Researcher: A tryptophan on a helix stands out in this site on an inositol monophosphatase family protein from Nocardiopsis, and the minibinder gathers around it.

Target: PPRPAPPGRGVLTDNTPGPEGIARRVGDRFGYGGYLESGSISLKLCLVAEGSAHLFVKDVPVRDWDVAAPALVLEEVGGLVTRLDGSPFDYRGPYEHTGLVGAADPAACRAVSDWLGC

Starting binder: GKLRLFIAVVRYKDKKGKDQYGISIFVEDENGKADASFFPLPNYSLERVKRLAKILLKRMPGIEKIKVIYLDIDFEEAVKIFDNAKEYKKVLN

In silico complex, binder last:
């Protein structure tokens, strides 16, 4: 089942000591008051899948092989991973895309992508 | 550019010494340039992780095979090996 973030206490994850750029903007807009620093895209999506974080959003190049396994697992636990514009990853090429949104709750994932307006 | 992809089911040890599993993907292009990713699946059974790997085979065209790799290593070492294409190639051979 989806794991919605508690109001004001949702946890973002990114690779900087504190939220910056797109993560800060999304966190401010949607009230994510918690933050976890982690390294790779796959590991950050692992944190969302396991329940340590609720949201990961990034606007850098991402590759299908960094996304495929965590996306499957997120789906199994009720979450979602999409491109920044909300479209799905389909792994048919091209294999590199600008950014992603991964969330423990599909509604949060879609709300973020809708707000970004890609 | 045609890609060659391999999925590995990887065993590692957590901080308590318990067997844990993960999925890693190795990719190589026509020119031999390689990349790798590692996704840990703590508290998943080996059987469940193998089933997930089979689903990934269906989702990602071009995956040539699934390998099962057991190493007596901790989480940090697993990340160093299976999230690093150079180290990954050594284990595949």
């Amino acid at each position: 089942p989806p794991r919605p973030a508690p109001p004001g206490r949702g946890v973002l994850t990114d690779n900087t000591p504190g939220p910056e750029g797109i993560a800060r903007r999304v966190g401010d807009r949607f009230g994510y008051g918690g933050y976890l620093e982690s390294g790779s895209i796959s590991l950050k999506l692992c944190l969302v899948a396991e329940g340590s974080a609720h949201l990961f959003v990034k606007d850098v190049p991402v590759r299908d092989w960094d996304v495929a396994a965590p996306a499957l697992v997120l789906e199994e636990v009720g979450g979602l991973v999409t491109r920044l514009d909300g479209s799905p990853f389909d792994y048919r090429g091209p294999y590199e895309h600008t950014g992603l949104v991964g969330a423990a709750d599909p509604a949060a994932c879609r709300a973020v992508s809708d707000w970004l307006g890609c | 550019g045609k890609l060659r992809l391999f999925i590995a089911v990887v065993r590692y040890k957590d901080k308590k010494g318990k067997d844990q599993y993960g999925i890693s993907i190795f990719v190589e292009d026509e020119n031999g340039k390689a990349d790798a990713s590692f996704f840990p699946l703590p508290n998943y059974s080996l059987e469940r992780v193998k089933r997930l790997a089979k689903i990934l085979l269906k989702r990602m065209p071009g995956i040539e095979k699934i390998k099962v790799i057991y190493l007596d290593i901790d989480f940090e070492e697993a990340v160093k090996i299976f999230d690093n294409a150079k180290e990954y190639k050594k284990v595949l051979n």

Modeller: That is the target's Trp65. All structures and binding verdicts here are computed predictions, not measurements. Each step mutates the parent, the best binder so far. Mutated residues are the binder's, and the partners they touch are the target's.

Researcher: Leucine 3 to tryptophan comes with phenylalanine 39 to leucine. Leu3 touches Trp65 and Tyr95; Phe39 covers Cys46, Ala69, Pro70 and Val73. Is that favourable?

Modeller: Neutral, by prediction, so the parent stays. Trp3 keeps the same partners and Leu39 gives up only Val73, suggesting the ring at 39 is dispensable.

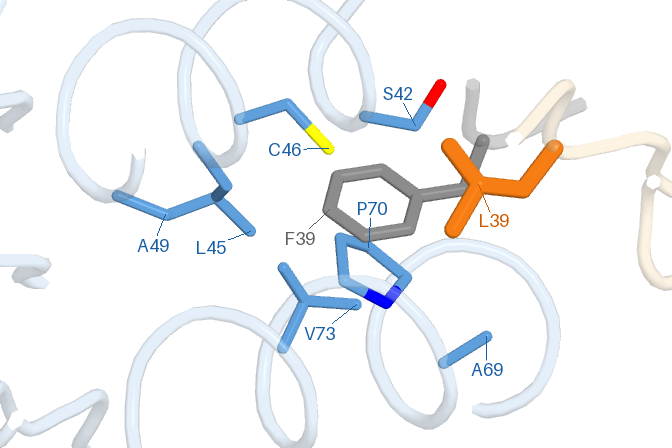
Phenylalanine 39 to leucine near Cys46, Pro70 and Val73, with the old side chain gray, the new orange and target residues blue. Only one of the repeated predictions is pictured each time, with dashes for its possible hydrogen bonds; only those that persist from model to model count as bonds in the text.

Researcher: Take leucine 52 to arginine and methionine 60 to glutamate. Leu52 rests on Leu72, Met60 on Asp64, Trp65, Ala68 and Tyr91. The consequence?

Modeller: Decline, and a large predicted one. Arg52 adds a salt bridge to Glu76, but Glu60 retains only Tyr91. Placing a carboxylate in a greasy spot beside Asp64 is probably costly.

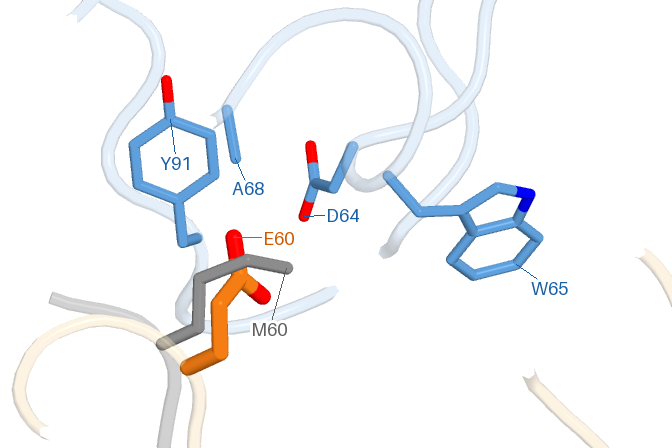
Methionine 60 to glutamate, with Asp64, Trp65, Ala68 and Tyr91.

Researcher: Would phenylalanine 38 to tyrosine with leucine 56 to phenylalanine help or hurt? Phe38 grazes Ser42; Leu56 lies against Ala68, Ala69 and Leu72.

Modeller: Hurt badly, the model says. Tyr38 stays marginal, Phe56 holds only Ala68, and the binder's Ser37 loses its hydrogen bond to the Trp65 backbone. The ring at 56 may wedge the surfaces apart.

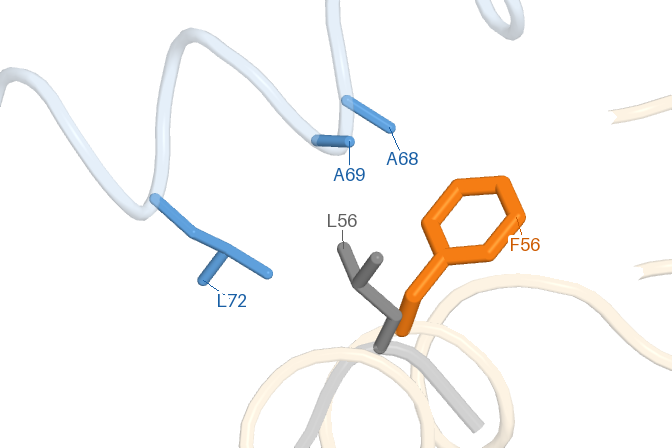
Leucine 56 to phenylalanine, with Ala68, Ala69 and Leu72.

Researcher: Is leucine 5 to methionine with proline 42 to lysine favourable? Neither original residue has a steady contact.

Modeller: Yes, predicted binding improves, and this becomes the parent. Met5 reaches Trp65, while Lys42 has no steady partner in this model. The binder's Arg51 also pairs with Glu76. Extra cover on the tryptophan may contribute.

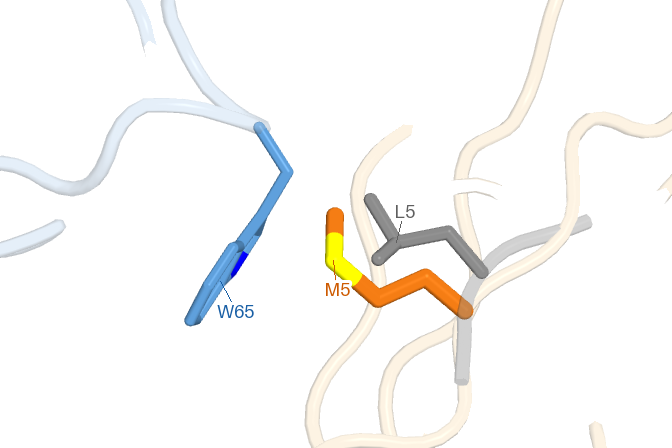
Leucine 5 to methionine, with Trp65.

Researcher: Consider leucine 56 to valine and arginine 59 to serine. Leu56 meets Ala68, Ala69 and Leu72; Arg59 pairs with Glu75 and leans on Tyr91. In a word?

Modeller: Improvement, as computed, and both carry forward. Val56 keeps the alanines, and Ser59 merely skims the Tyr91 loop. Elsewhere, binder Val79 meets Leu43, and binder Tyr44 and Asp83 hydrogen bond to Glu76 and Ser40 respectively. Smaller side chains may let the binder settle differently.

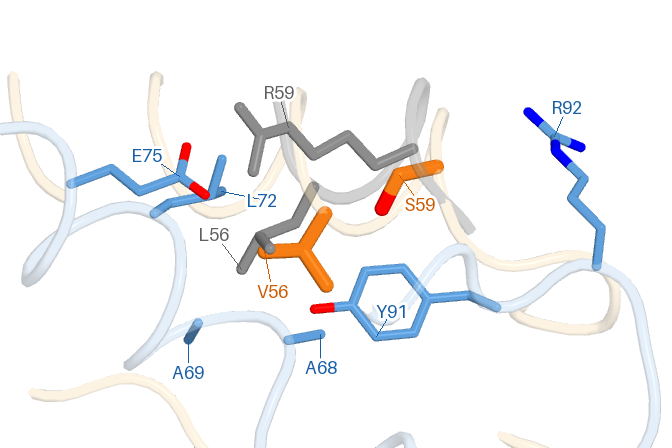
Leucine 56 to valine and arginine 59 to serine, with Ala68, Ala69, Leu72, Glu75 and Tyr91.

Researcher: Does valine 49 to alanine with serine 59 to arginine help or hurt? Val49 has no steady partner, and Ser59 just skims that loop.

Modeller: Neither, in the prediction. Ala49 makes no contact, while Arg59 regains Glu75 and touches Leu72 and Tyr91. That salt bridge seems worth little, perhaps because water competes for it.

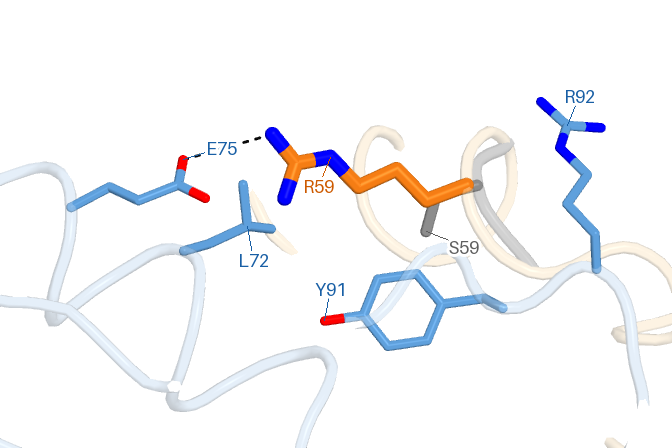
Serine 59 to arginine, with Leu72, Glu75 and Tyr91.

Researcher: In this parent, Lys42 forms a salt bridge with Glu50, and Met60 touches Asp64 and Tyr91. Is lysine 42 to glutamine with methionine 60 to serine favourable?

Modeller: No, it is predicted to be strongly unfavourable. Gln42 hardly reaches Glu50, and Ser60 only brushes Tyr91. Either loss could matter, though both pairs replacing Met60 fare poorly.

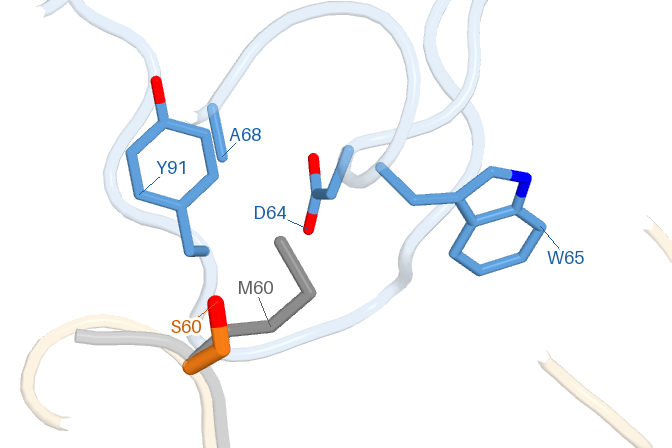
Methionine 60 to serine, with Asp64 and Tyr91.

Researcher: Phenylalanine 39 to alanine comes with leucine 71 to threonine. Phe39 spans Ser42, Cys46, Ala69, Pro70 and Val73; Leu71 has no steady contact. One word?

Modeller: Improvement, in modelled binding, giving a new parent. Ala39 touches just Pro70, Thr71 stays off the interface, and binder Leu41 now reaches Val73. Shedding the ring may allow a closer fit, though Thr71 could act indirectly.

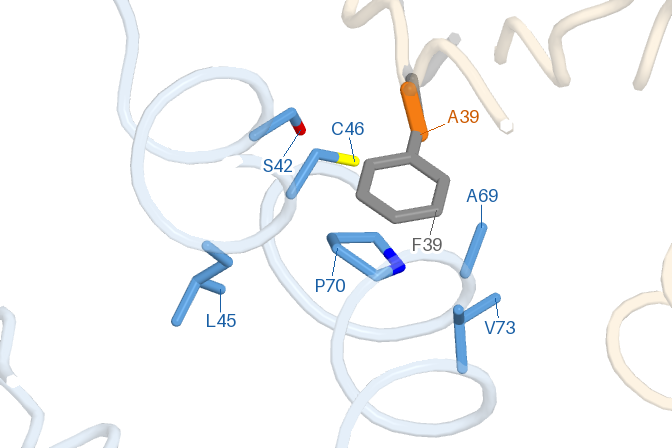
Phenylalanine 39 to alanine, with Cys46, Ala69, Pro70 and Val73.

Researcher: Would leucine 41 to phenylalanine with aspartate 83 to proline help or hurt? Leu41 sits on Val73, and Asp83 hydrogen bonds to Ser40.

Modeller: Hurt, by prediction. Phe41 adds Cys46 and Ala69, but Pro83 loses Ser40 and binder Val79 leaves Leu43. Proline may disturb that binder helix.

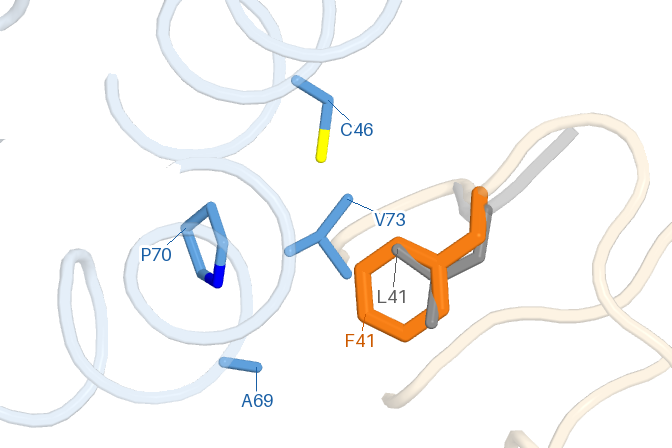
Leucine 41 to phenylalanine, with Cys46, Ala69 and Val73.

Researcher: Is aspartate 35 to arginine with aspartate 83 to phenylalanine favourable? Asp35 pairs with Arg63 and hydrogen bonds to Trp65, despite nearby Asp66; Asp83 holds Ser40.

Modeller: No, predicted binding falls sharply. Arg35 still touches Trp65 but loses the hydrogen bond and faces Arg63 with like charge. Phe83 only grazes Ser40 and Leu43. Losing polar anchors at both sites likely explains it.

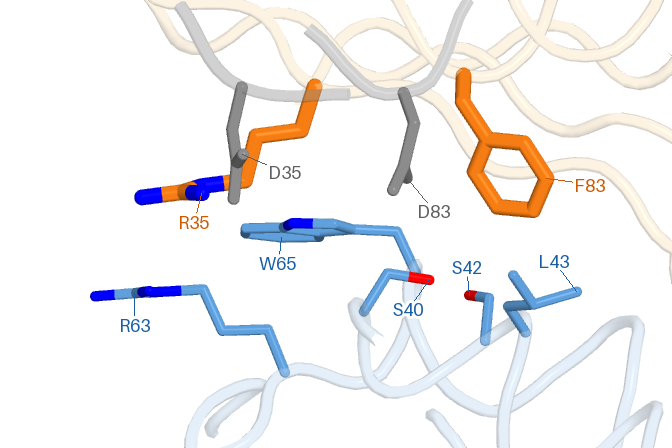
Aspartate 35 to arginine and aspartate 83 to phenylalanine, with Ser40, Leu43, Arg63 and Trp65.

Researcher: Take proline 40 to lysine and lysine 42 to tyrosine. Pro40 nestles against Leu43 and Cys46, and Lys42 pairs with Glu50. In a word?

Modeller: Decline, a steep one in the prediction. The model cannot place the binder reliably, so there are no new contacts to interpret. Removing a nonpolar contact and a charge pair together is a plausible cause.

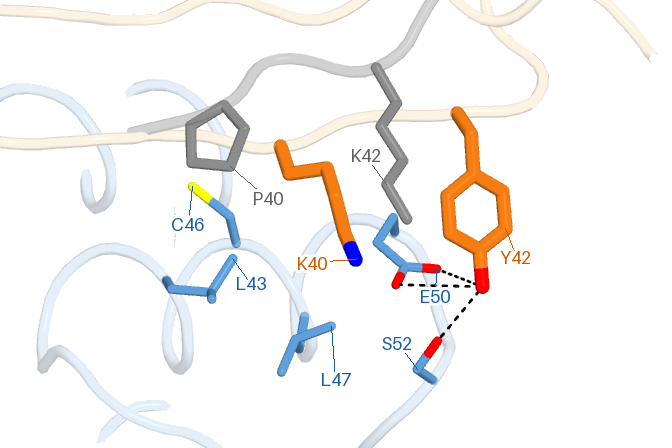
Proline 40 to lysine and lysine 42 to tyrosine, with Leu43, Cys46 and Glu50.

Researcher: Does leucine 52 to methionine with serine 59 to alanine help or hurt? Leu52 touches Leu72; Ser59 skims the Tyr91 loop.

Modeller: Neither, as modelled. Met52 keeps Leu72 and adds Val73, while Ala59 remains peripheral. Both seem to fill the old roles.

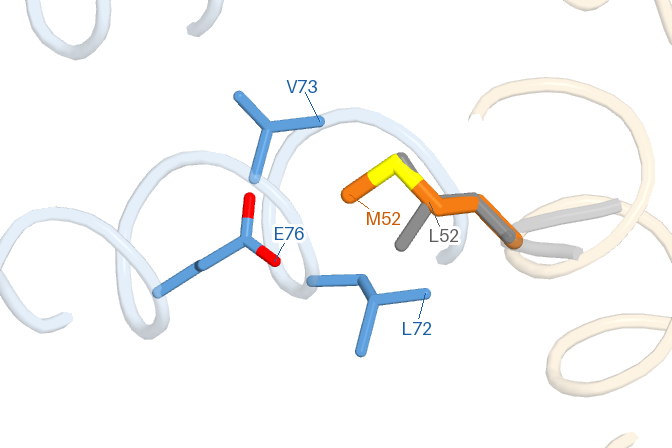
Leucine 52 to methionine, with Leu72 and Val73.

Researcher: Is arginine 48 to leucine with valine 56 to isoleucine favourable? Arg48 pairs with Glu76, and Val56 covers Ala68 and Ala69.

Modeller: Predicted neutral. Leu48 loses its partner, binder Asp35 loses its bridge to Arg63, and Ile56 adds Leu72. The effects may cancel, or each may be small.

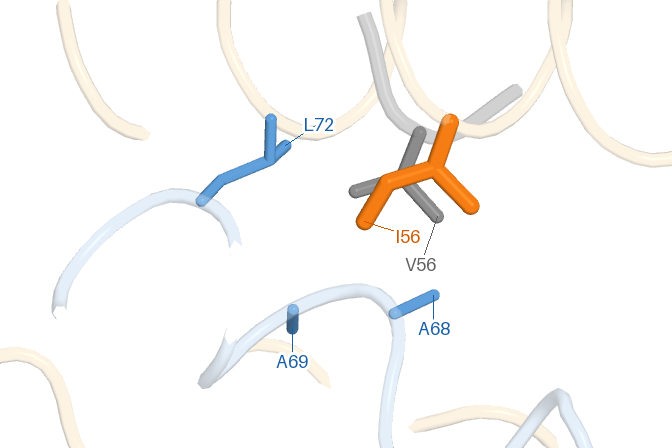
Valine 56 to isoleucine, with Ala68, Ala69 and Leu72.

Researcher: Consider proline 40 to phenylalanine and valine 56 to alanine. Pro40 meets Leu43 and Cys46, Val56 the alanines. One word?

Modeller: Decline, as computed. Phe40 extends to Leu47 and Glu50, but Ala56 scarcely reaches the target's helix. Alanine may be too small there, or proline's rigidity may be missed.

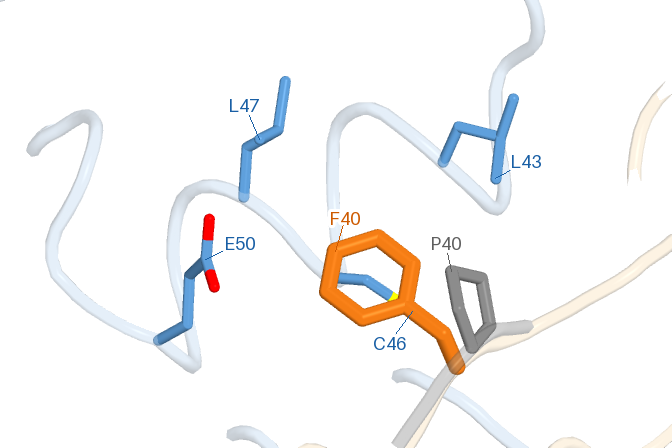
Proline 40 to phenylalanine, with Leu43, Cys46, Leu47 and Glu50.

Researcher: Would valine 27 to methionine with isoleucine 55 to lysine help or hurt? Val27 touches Trp65, and Ile55 touches Leu72.

Modeller: Neither, the model says. Both contacts survive, and Lys55 adds a salt bridge to Glu76. Lysine's hydrocarbon stem apparently stands in for isoleucine.

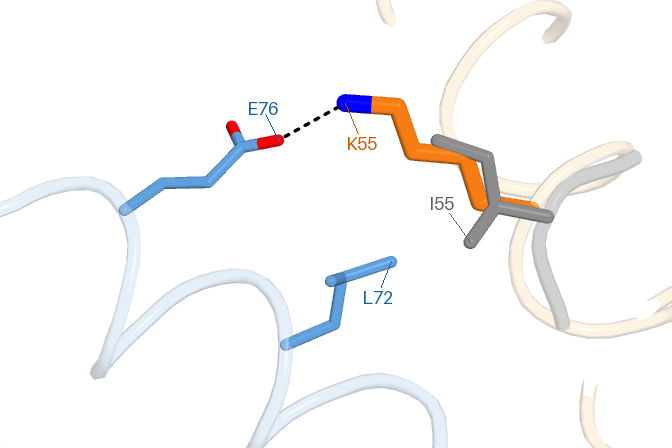
Isoleucine 55 to lysine, with Leu72 and Glu76.

Researcher: Is isoleucine 7 to valine with leucine 52 to tyrosine favourable? Ile7 has no steady partner; Leu52 rests on Leu72.

Modeller: Neutral in predicted binding. Val7 stays uninvolved, while Tyr52 keeps Leu72, adds Val73 and hydrogen bonds to Glu76. The contacts don't explain why nothing is gained.

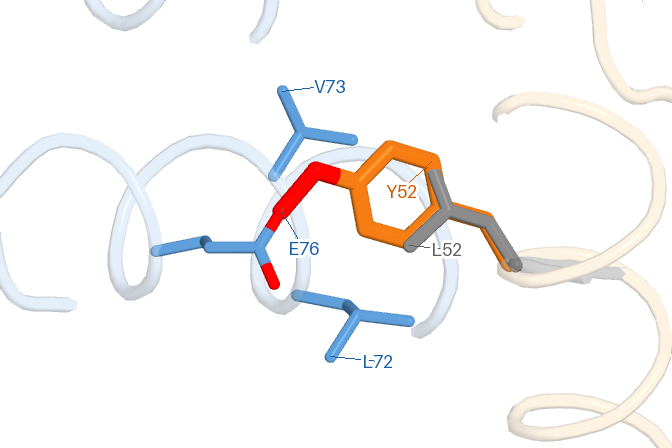
Leucine 52 to tyrosine, with Leu72, Val73 and Glu76.

Researcher: Serine 59 to glutamate comes with valine 79 to threonine. Ser59 skims Asp90, Tyr91 and Arg92; Val79 touches Leu43. In a word?

Modeller: Decline, predicted to be large. Glu59 leans on Tyr91, Thr79 loses Leu43, and binder Asp83 lets go of Ser40. A polar residue at 79 may loosen that flank, and Glu59 may be repelled by Glu75 or Asp90.

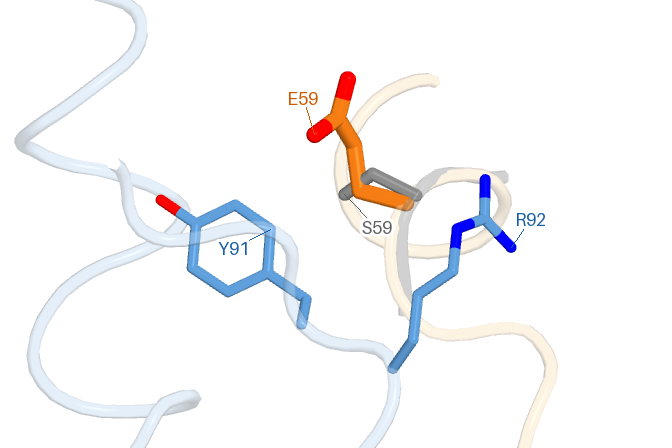
Serine 59 to glutamate, with Tyr91 and Arg92.

Researcher: Does tyrosine 44 to alanine with phenylalanine 75 to tyrosine help or hurt? Here Tyr44 only brushes Val73, Glu76 and Val77, and Phe75 grazes Leu43.

Modeller: Neither, by prediction. Ala44 loses touch, Tyr75 still grazes Leu43, and binder Arg51 pairs with Glu76. Both positions look peripheral.

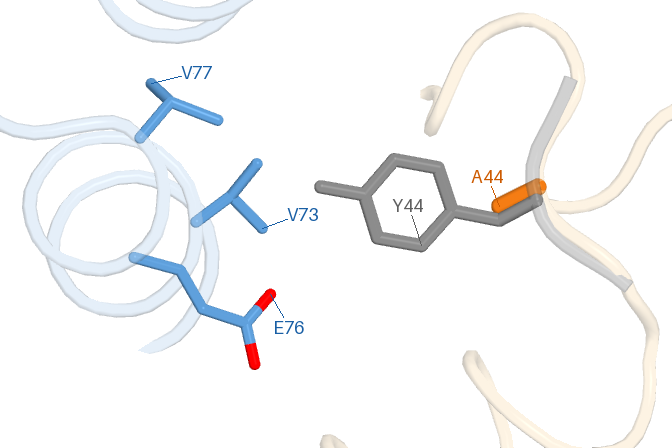
Tyrosine 44 to alanine, with Val73, Glu76 and Val77.

Researcher: Which design comes out best?

Modeller: The parent carrying Met5, Ala39, Lys42, Val56, Ser59 and Thr71. It is predicted to bind far better than the start, with a confidently modelled interface.

Final binder: GKLRMFIAVVRYKDKKGKDQYGISIFVEDENGKADASFAPLKNYSLERVKRLAKIVLKSMPGIEKIKVIYTDIDFEEAVKIFDNAKEYKKVLN

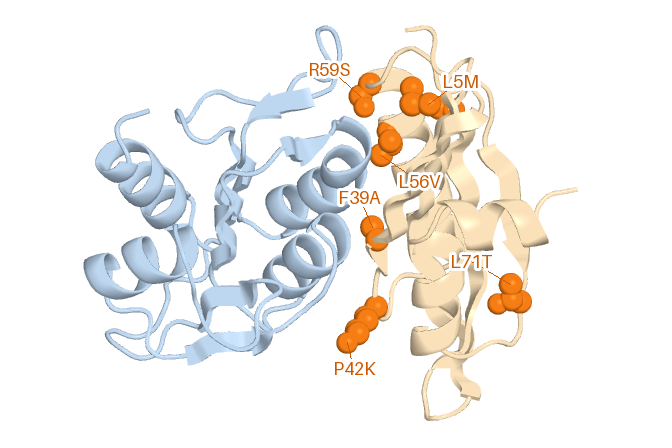
The final complex, target pale blue and binder pale orange, with side chains that differ from the start as orange spheres.

Researcher: What does this target want from a binder?

Modeller: Mutations come in pairs, so single positions are inferences. The predictions favour surrounding the target's Trp65 with nonpolar binder residues at 3, 25 and 27, plus hydrogen bonds from Asp35 and Ser37. Against the target's Ala68 to Val73 stretch, they favour a small residue at 39, valine or isoleucine at 56, and hydrocarbon contact from 41, 52 and 55. On the flanks, they favour keeping binder Met60 against Tyr91, Pro40 and Val79 against Leu43, Lys42 beside Glu50, and Asp83 on Ser40. Added bonds to the target's Glu75 or Glu76 bring no clear predicted gain. The mutations to avoid are a ring or alanine at 56, a positive charge at 35, glutamate at 59, and polar replacements at 60 or 79.